Reshaping a nanobody against a Desulfosporinus protein

Our target was a dinitrogenase iron-molybdenum cofactor biosynthesis domain-containing protein from Desulfosporinus, or possibly one domain of it: MAKKIAIPTNGEVLDAHFGRAAAFTVFEIEGQTARLVEVLSTVGLQHQHEGLANMFKNKGVEVLVCGGIGGGMINGLNAVGLQVVSGASGRVADVAQAYAEGKVVSTGSVCQHDHGHDHGHDHGHSCH

Our starting binder was a nanobody of 124 residues: QVQLQESGGGLVQPGGSLRLSCAASGRISIYAAMGWFRQAPGKGREFVASILWYDGRTDYTDSVKGRFTISRDNAKNTMYLQMNNLKPEDTATYYCARRDYFTGSLRDSDFAHWGQGTQVTVSS

This is the structural model for those sequences.
Amino acid sequence: MAKKIAIPTNGEVLDAHFGRAAAFTVFEIEGQTARLVEVLSTVGLQHQHEGLANMFKNKGVEVLVCGGIGGGMINGLNAVGLQVVSGASGRVADVAQAYAEGKVVSTGSVCQHDHGHDHGHDHGHSCH
Amino acid sequence: QVQLQESGGGLVQPGGSLRLSCAASGRISIYAAMGWFRQAPGKGREFVASILWYDGRTDYTDSVKGRFTISRDNAKNTMYLQMNNLKPEDTATYYCARRDYFTGSLRDSDFAHWGQGTQVTVSS
Repeated sequence: MAKKIAIPTNGEVLDAHFGRAAAFTVFEIEGQTARLVEVLSTVGLQHQHEGLANMFKNKGVEVLVCGGIGGGMINGLNAVGLQVVSGASGRVADVAQAYAEGKVVSTGSVCQHDHGHDHGHDHGHSCH
Repeated sequence: QVQLQESGGGLVQPGGSLRLSCAASGRISIYAAMGWFRQAPGKGREFVASILWYDGRTDYTDSVKGRFTISRDNAKNTMYLQMNNLKPEDTATYYCARRDYFTGSLRDSDFAHWGQGTQVTVSS
């Protein structure tokens, strides 16, 4: 079964700000190829994680590949079964293809934890 | 704003061929869908063919399948329509058009940008 991903989009470039993105580009991943499915308007859904989540689920999107995203938004999306991969940047088509090839590494979902040190560094999650 | 200009129309006998070009004044986004439409005298504008800039997927109206071929040249920002085995019913003004964002369907006719048209006349 082909996996669908969505990428917040500004022109042809990944929109670094997930919550305010006015468009998301949907790709279907089959093998190591990203196939463009559609570009979705999210005007009127900025900062509304329930509305965004419903739209993505109705379109069969399983994974959101983004740059920066707030912890509250991540938690809200995860709560409804949407996976978030953060820390991506560049052209949307390149990001989608890199994801299809297994080359995208989430820097936000697997944040470096500094609290393993004994001295007053950040504790808990240090995700974007 | 990208502008579109058609060329290659003309008068041709039935069974003949023509190649239409649609040159864009600037870069065509990979998210764009480009299309050819035609309008015969006294009729509405109808879909002929379309192409997705991202990967070159195409669609055609039934009456031109096997006779017309849409194609693109990304480097020249130009779309083409090769029309073979032309018939009198293909007589029309042909328009190129662009949609900025692919909507999931190559048959969606709600295009935002249109050329001025080029006349194709198929007559003895």

Residues were numbered sequentially along each chain, without an antibody scheme. Every structure, and the effect of every sequence change, came from computer prediction rather than measurement.

The site centred on a hydrophobic patch on the target's strands, made of Phe27, Leu36, Val37 and Val39, with the charged Glu12, Arg35 and Arg91 nearby. Of the nanobody's three binding loops, CDR1 lay against target Glu12 and reached the patch, CDR2 covered Phe27 and Ala34 to Leu36, and CDR3 met Leu36, Val37 and Val39. Each round made substitutions in the incumbent, the best design so far, and was judged against it.

The first change, Phe102Tyr, seemed to hurt predicted binding. Binder Phe102 had rested against target Leu36 and Val37 and shared a backbone hydrogen bond with Val39. Tyrosine added only a hydroxyl, yet the variant could not be placed reliably. Perhaps that polar group was awkward beside the patch in this particular design.

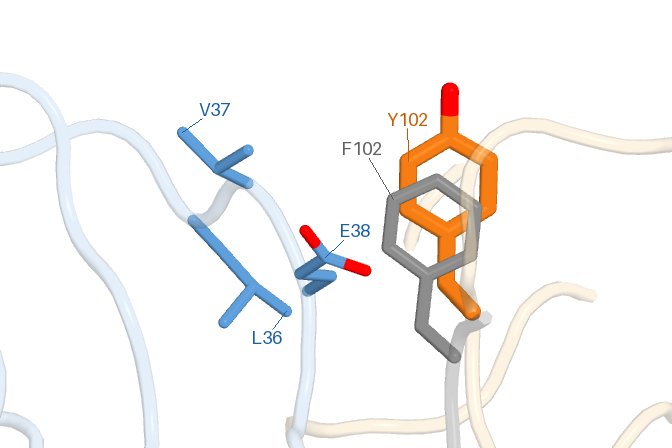
Phe102Tyr beside target Leu36, Val37 and Glu38, with the old side chain gray, the new one orange and target residues blue. Dashes in these pictures mark polar contacts in a single prediction; the discussion ignores those that don't recur across predictions.

Here was the deal with Ile30Ser + Tyr54Arg + Tyr101His: it was predicted to bind far worse. Binder Ile30 had leaned on target Glu12, binder Tyr54 on Phe27 and Leu36, and binder Tyr101 on Val39. No dependable pose emerged. All three replacements were more polar, which probably cost nonpolar contact, though none could be blamed individually.

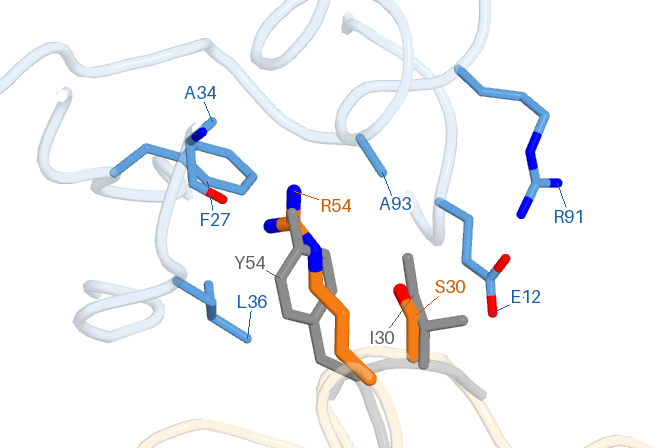
Tyr54Arg and Ile30Ser laid onto the earlier pose, near target Glu12, Phe27, Leu36 and Arg91.

Given Leu52Phe + Tyr54Arg + Arg57Asn, the binder was expected to engage the target far less readily. These CDR2 residues had all touched target Leu36, binder Arg57 by a hydrogen bond to its backbone, and the variant had no trustworthy placement. Extra bulk at 52, a charge at 54 and a shorter reach at 57 could each have disturbed that cluster.

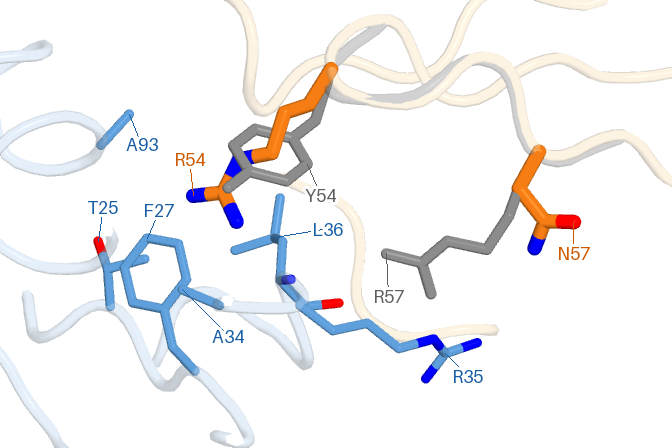
Tyr54Arg and Arg57Asn laid onto the earlier pose, near target Phe27, Ala34, Arg35 and Leu36.

The Tyr54Asp + Phe102Trp + Gly104Pro variant lost a great deal of predicted affinity. Its position was uncertain, leaving several suspects. Aspartate replaced the ring against target Phe27 and Leu36 with a charge, tryptophan enlarged the ring against Val37, and proline restricted CDR3 where glycine had only grazed target Val37 and Glu38.

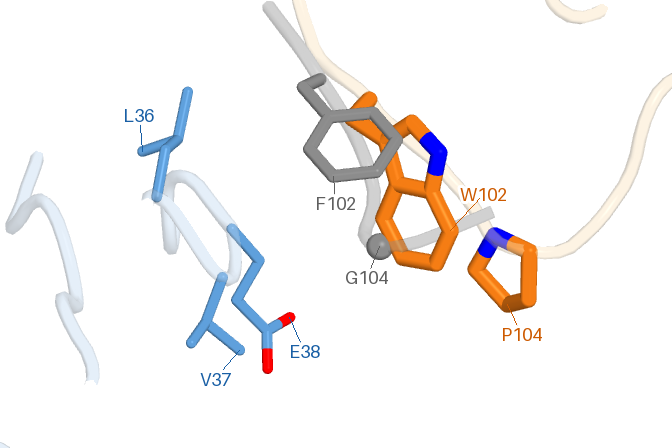
Phe102Trp and Gly104Pro laid onto the earlier pose, near target Leu36, Val37 and Glu38.

Carrying Leu106Asn, the binder was impaired in modelled binding relative to the incumbent. Binder Leu106 had made no lasting contact with the target, and the variant found no convincing pose, so the contacts did not explain the loss.

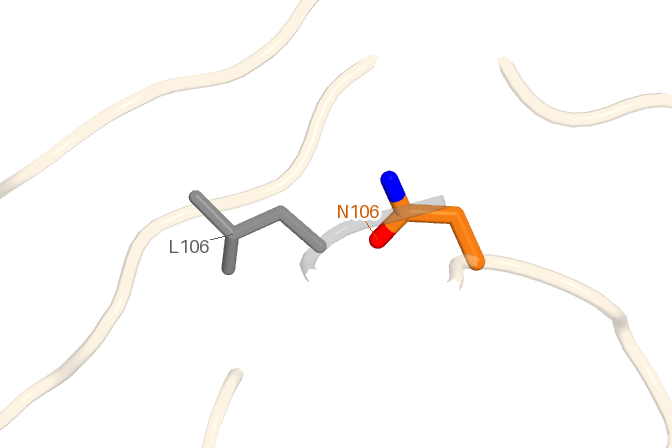
Leu106Asn laid onto the earlier pose, with no target residue close enough to draw.

With Ile30Lys, the prediction was that the binder might well hold the target less avidly. Binder Ile30 had both a backbone hydrogen bond and a packing contact with target Glu12. You might expect lysine to pair with that glutamate, but no reliable complex appeared. Lost packing, or repulsion from nearby target Arg91, may have mattered more. The starting design remained the incumbent.

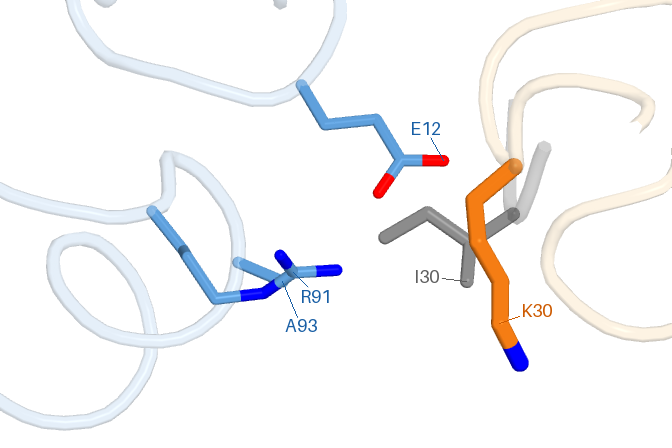
Ile30Lys near target Glu12, Arg91 and Ala93.

The Tyr31Leu + Phe102Tyr + Leu106Asn change seemed to help predicted binding greatly, and all three substitutions passed into the new incumbent. Binder Tyr31 had touched target Glu12, Thr25, Leu36 and Val39, whereas leucine sat against Leu36 and Val92. Binder Tyr102 kept the contact with target Val37 and the backbone bond to Val39, while binder Asn106 made no consistent contact. Elsewhere, binder Ser29 and Ile30 lost their hydrogen bonds to target Glu12, Ser29 now resting against it, and binder Tyr101 gained one to the backbone of target Gly11.

Two of these substitutions had each hurt alone. The smaller residue at 31 may have let the loops settle differently, but Tyr31Leu was never tested alone, so the credit belonged to the combination.

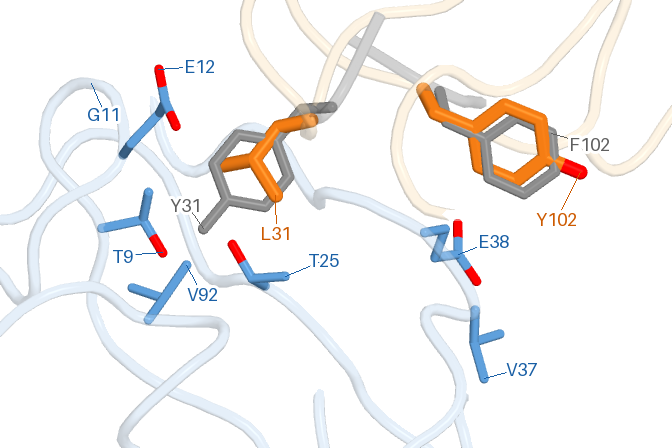
Tyr31Leu and Phe102Tyr among target Gly11, Glu12, Thr25, Val37 and Val92.

As for the Tyr101Leu variant, the story was worse predicted binding. Binder Tyr101 had lain against target Ala23 and Val39 while hydrogen bonding to the Gly11 backbone. Leucine kept only Val39, presumably lacking the reach and the hydroxyl for the rest. Binder Leu31 also shifted from target Leu36 and Val92 to Val39, and binder Tyr102 picked up Leu36.

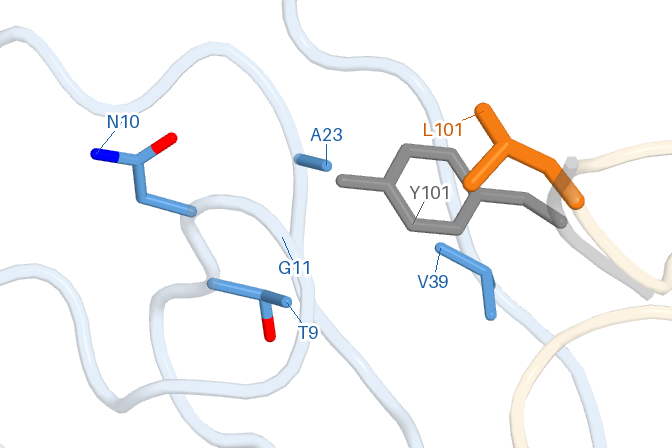
Tyr101Leu near target Thr9, Gly11, Ala23 and Val39.

Bearing Tyr54Leu, the binder was computed to bind less readily. Binder Tyr54 had covered target Phe27 and Leu36 and hydrogen bonded to the Ala34 backbone, whereas leucine reached only Leu36. Binder Tyr101 also lost its bond to target Gly11, although binder Ile30 regained its backbone bond to Glu12 and binder Leu31 touched Val39. Being hydrophobic was apparently not enough at 54.

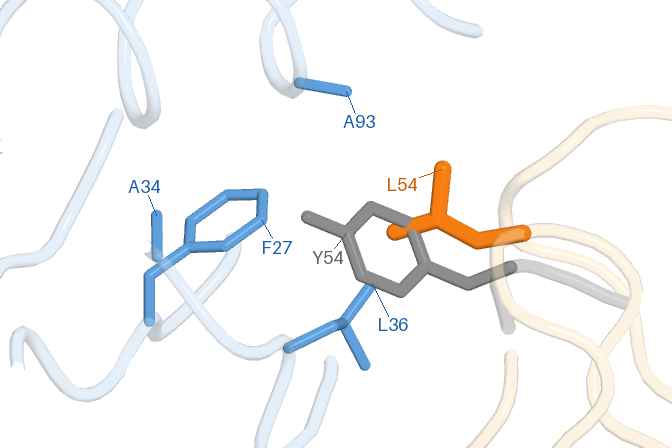
Tyr54Leu near target Phe27, Ala34, Leu36 and Ala93.

The Leu31Ala + Arg57Ser + Tyr102Lys variant suffered a large fall in predicted affinity. It had no credible pose. Alanine trimmed the side chain that had met target Leu36 and Val92, serine shortened the one along Arg35, and lysine put a charge where a ring had met Val37. Any of these might have contributed.

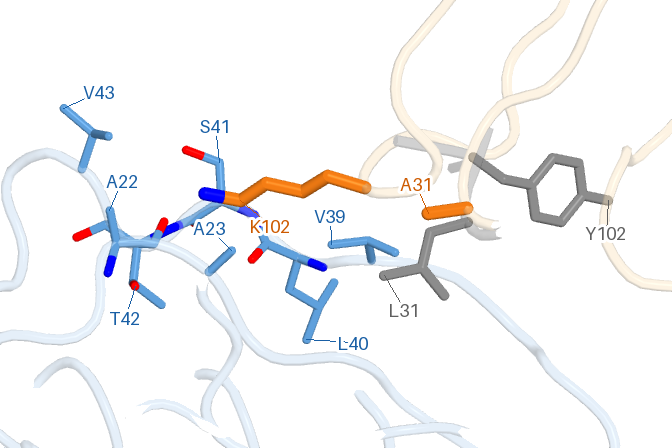
Leu31Ala and Tyr102Lys laid onto the earlier pose, with target Ala22, Ala23 and Val39 to Val43.

Carrying Arg57Tyr, the binder fell far behind the incumbent in computed binding. Binder Arg57 had sat close to target Arg35, a pairing of like charges that looked unfavorable. But it had also lain against that residue and hydrogen bonded to the target's Leu36 backbone, and with tyrosine the complex could no longer be modelled reliably. Arginines can stack together, and these contacts probably outweighed the repulsion.

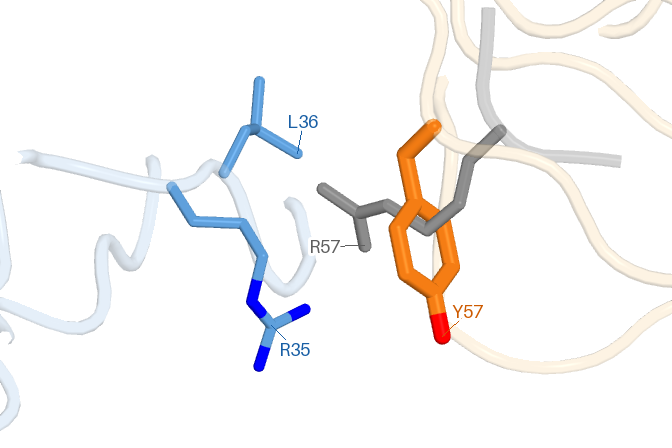
Arg57Tyr beside target Arg35 and Leu36.

With Arg99Gln, the binder was predicted to hold the target far more avidly, and this variant became the incumbent. Neither residue at 99 touched the target consistently, but new packing appeared between binder Tyr54 and target Arg35, binder Tyr101 and target Gly11, and binder Tyr102 and target Leu36. The effect was presumably indirect. Removing a long, charged side chain near the base of CDR3 may have helped the loops seat more closely.

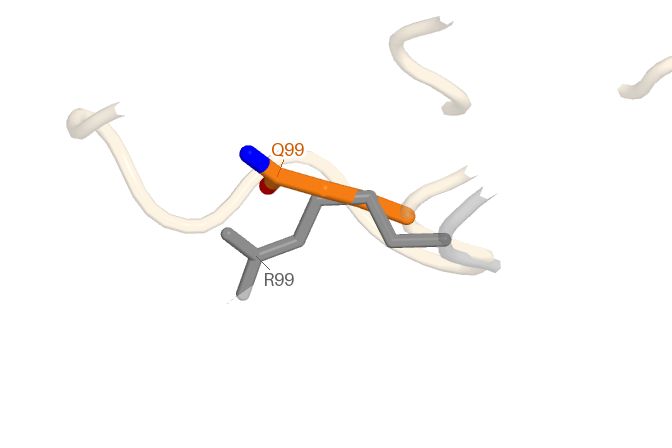
Arg99Gln, with no target residue close enough to draw.

The Arg27Lys + Leu52Ala + Arg57His change seemed to hurt modelled binding badly. None of the new residues kept a stable contact. Gone were binder Arg27's salt bridge to target Glu12, binder Leu52's contact with Leu36, and binder Arg57's hold on Arg35 and the Leu36 backbone. Keeping a positive charge at 27 did not preserve the bridge here, though the three effects could not be separated.

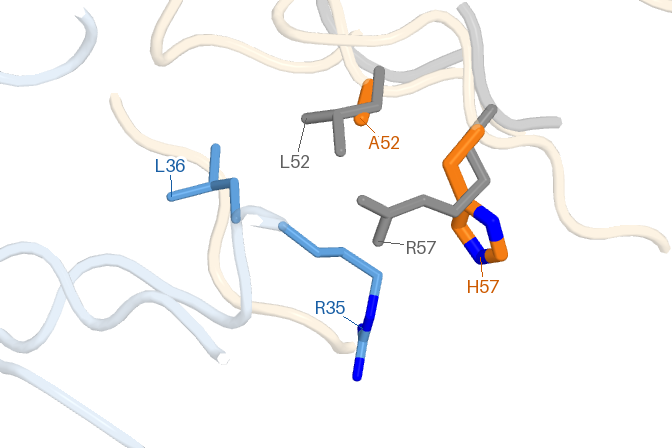
Arg57His and Leu52Ala beside target Arg35 and Leu36.

So here was the verdict on Tyr54Phe: predicted binding was about the same, and the incumbent stayed. Phenylalanine still covered target Phe27, Leu36 and Ala93, but gave up the Arg35 contact and the hydrogen bond to Ala34, while binder Leu52 lost touch with Leu36. Set beside the loss with leucine, this suggested that the aromatic ring mattered more than its hydroxyl.

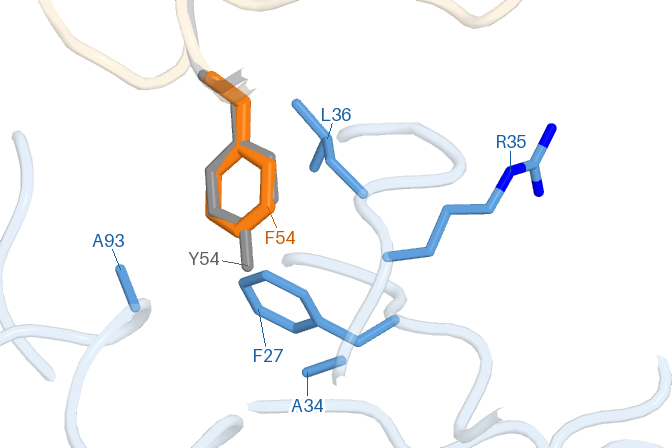
Tyr54Phe near target Phe27, Ala34, Arg35, Leu36 and Ala93.

Given Tyr102Phe, the binder was expected to bind much as before, and the incumbent kept its tyrosine. Both rings lay on target Leu36 and Val37 with the backbone bond to Val39 intact, although binder Tyr54 lost its contact with target Arg35. Phenylalanine's advantage in the starting design thus appeared to depend on the surrounding sequence.

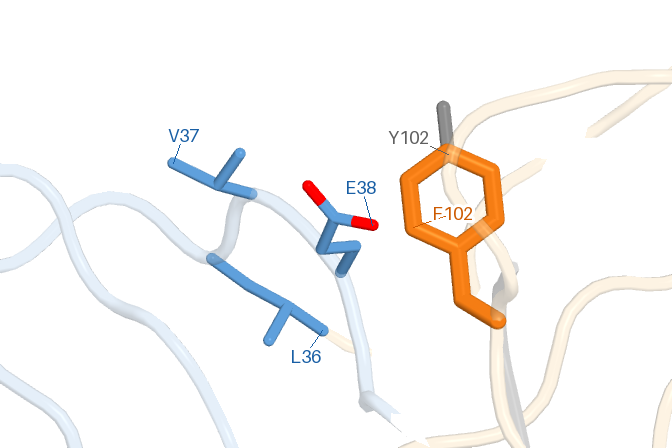
Tyr102Phe beside target Leu36, Val37 and Glu38.

The best design overall carried Tyr31Leu + Arg99Gln + Phe102Tyr + Leu106Asn, had a confidently modelled interface, and was predicted to bind far better than the start: QVQLQESGGGLVQPGGSLRLSCAASGRISILAAMGWFRQAPGKGREFVASILWYDGRTDYTDSVKGRFTISRDNAKNTMYLQMNNLKPEDTATYYCARQDYYTGSNRDSDFAHWGQGTQVTVSS

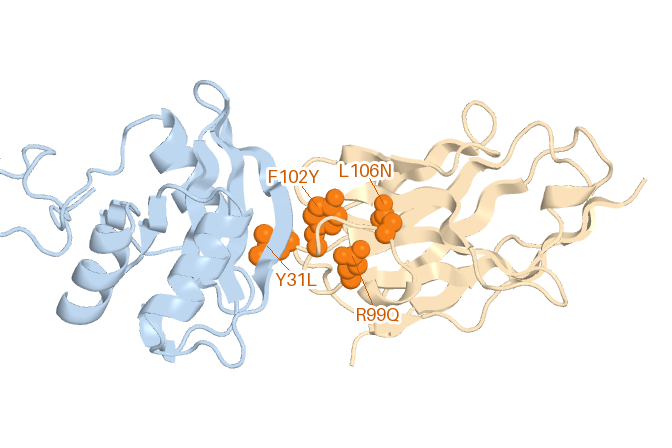
The whole final complex, with the target pale blue, the binder pale orange and the side chains that differ from the start as orange spheres.

What, then, did this target want? The predictions favored nonpolar cover around target Leu36, together with hydrogen bonds to exposed backbone. On the binder, that meant an aromatic ring at 54 against target Phe27 and Leu36, tyrosine at 101 reaching from target Val39 to Gly11, and phenylalanine or tyrosine at 102 over target Val37, its backbone paired with Val39. They also favored binder Arg57, despite the neighbouring positive charge, and glutamine over arginine at 99, away from direct contact. Binder Leu31 was favored as part of a combination, while the case for keeping Arg27 and Leu52 rested on their contacts and on grouped substitutions.

The predictions argued against leucine at binder positions 54 and 101, lysine at 30 and tyrosine at 57. Charges at 54 or 102 also looked best avoided, although they were only tried in groups. And they cautioned against discarding a substitution too early, since two that lowered predicted binding alone ended up in the best design.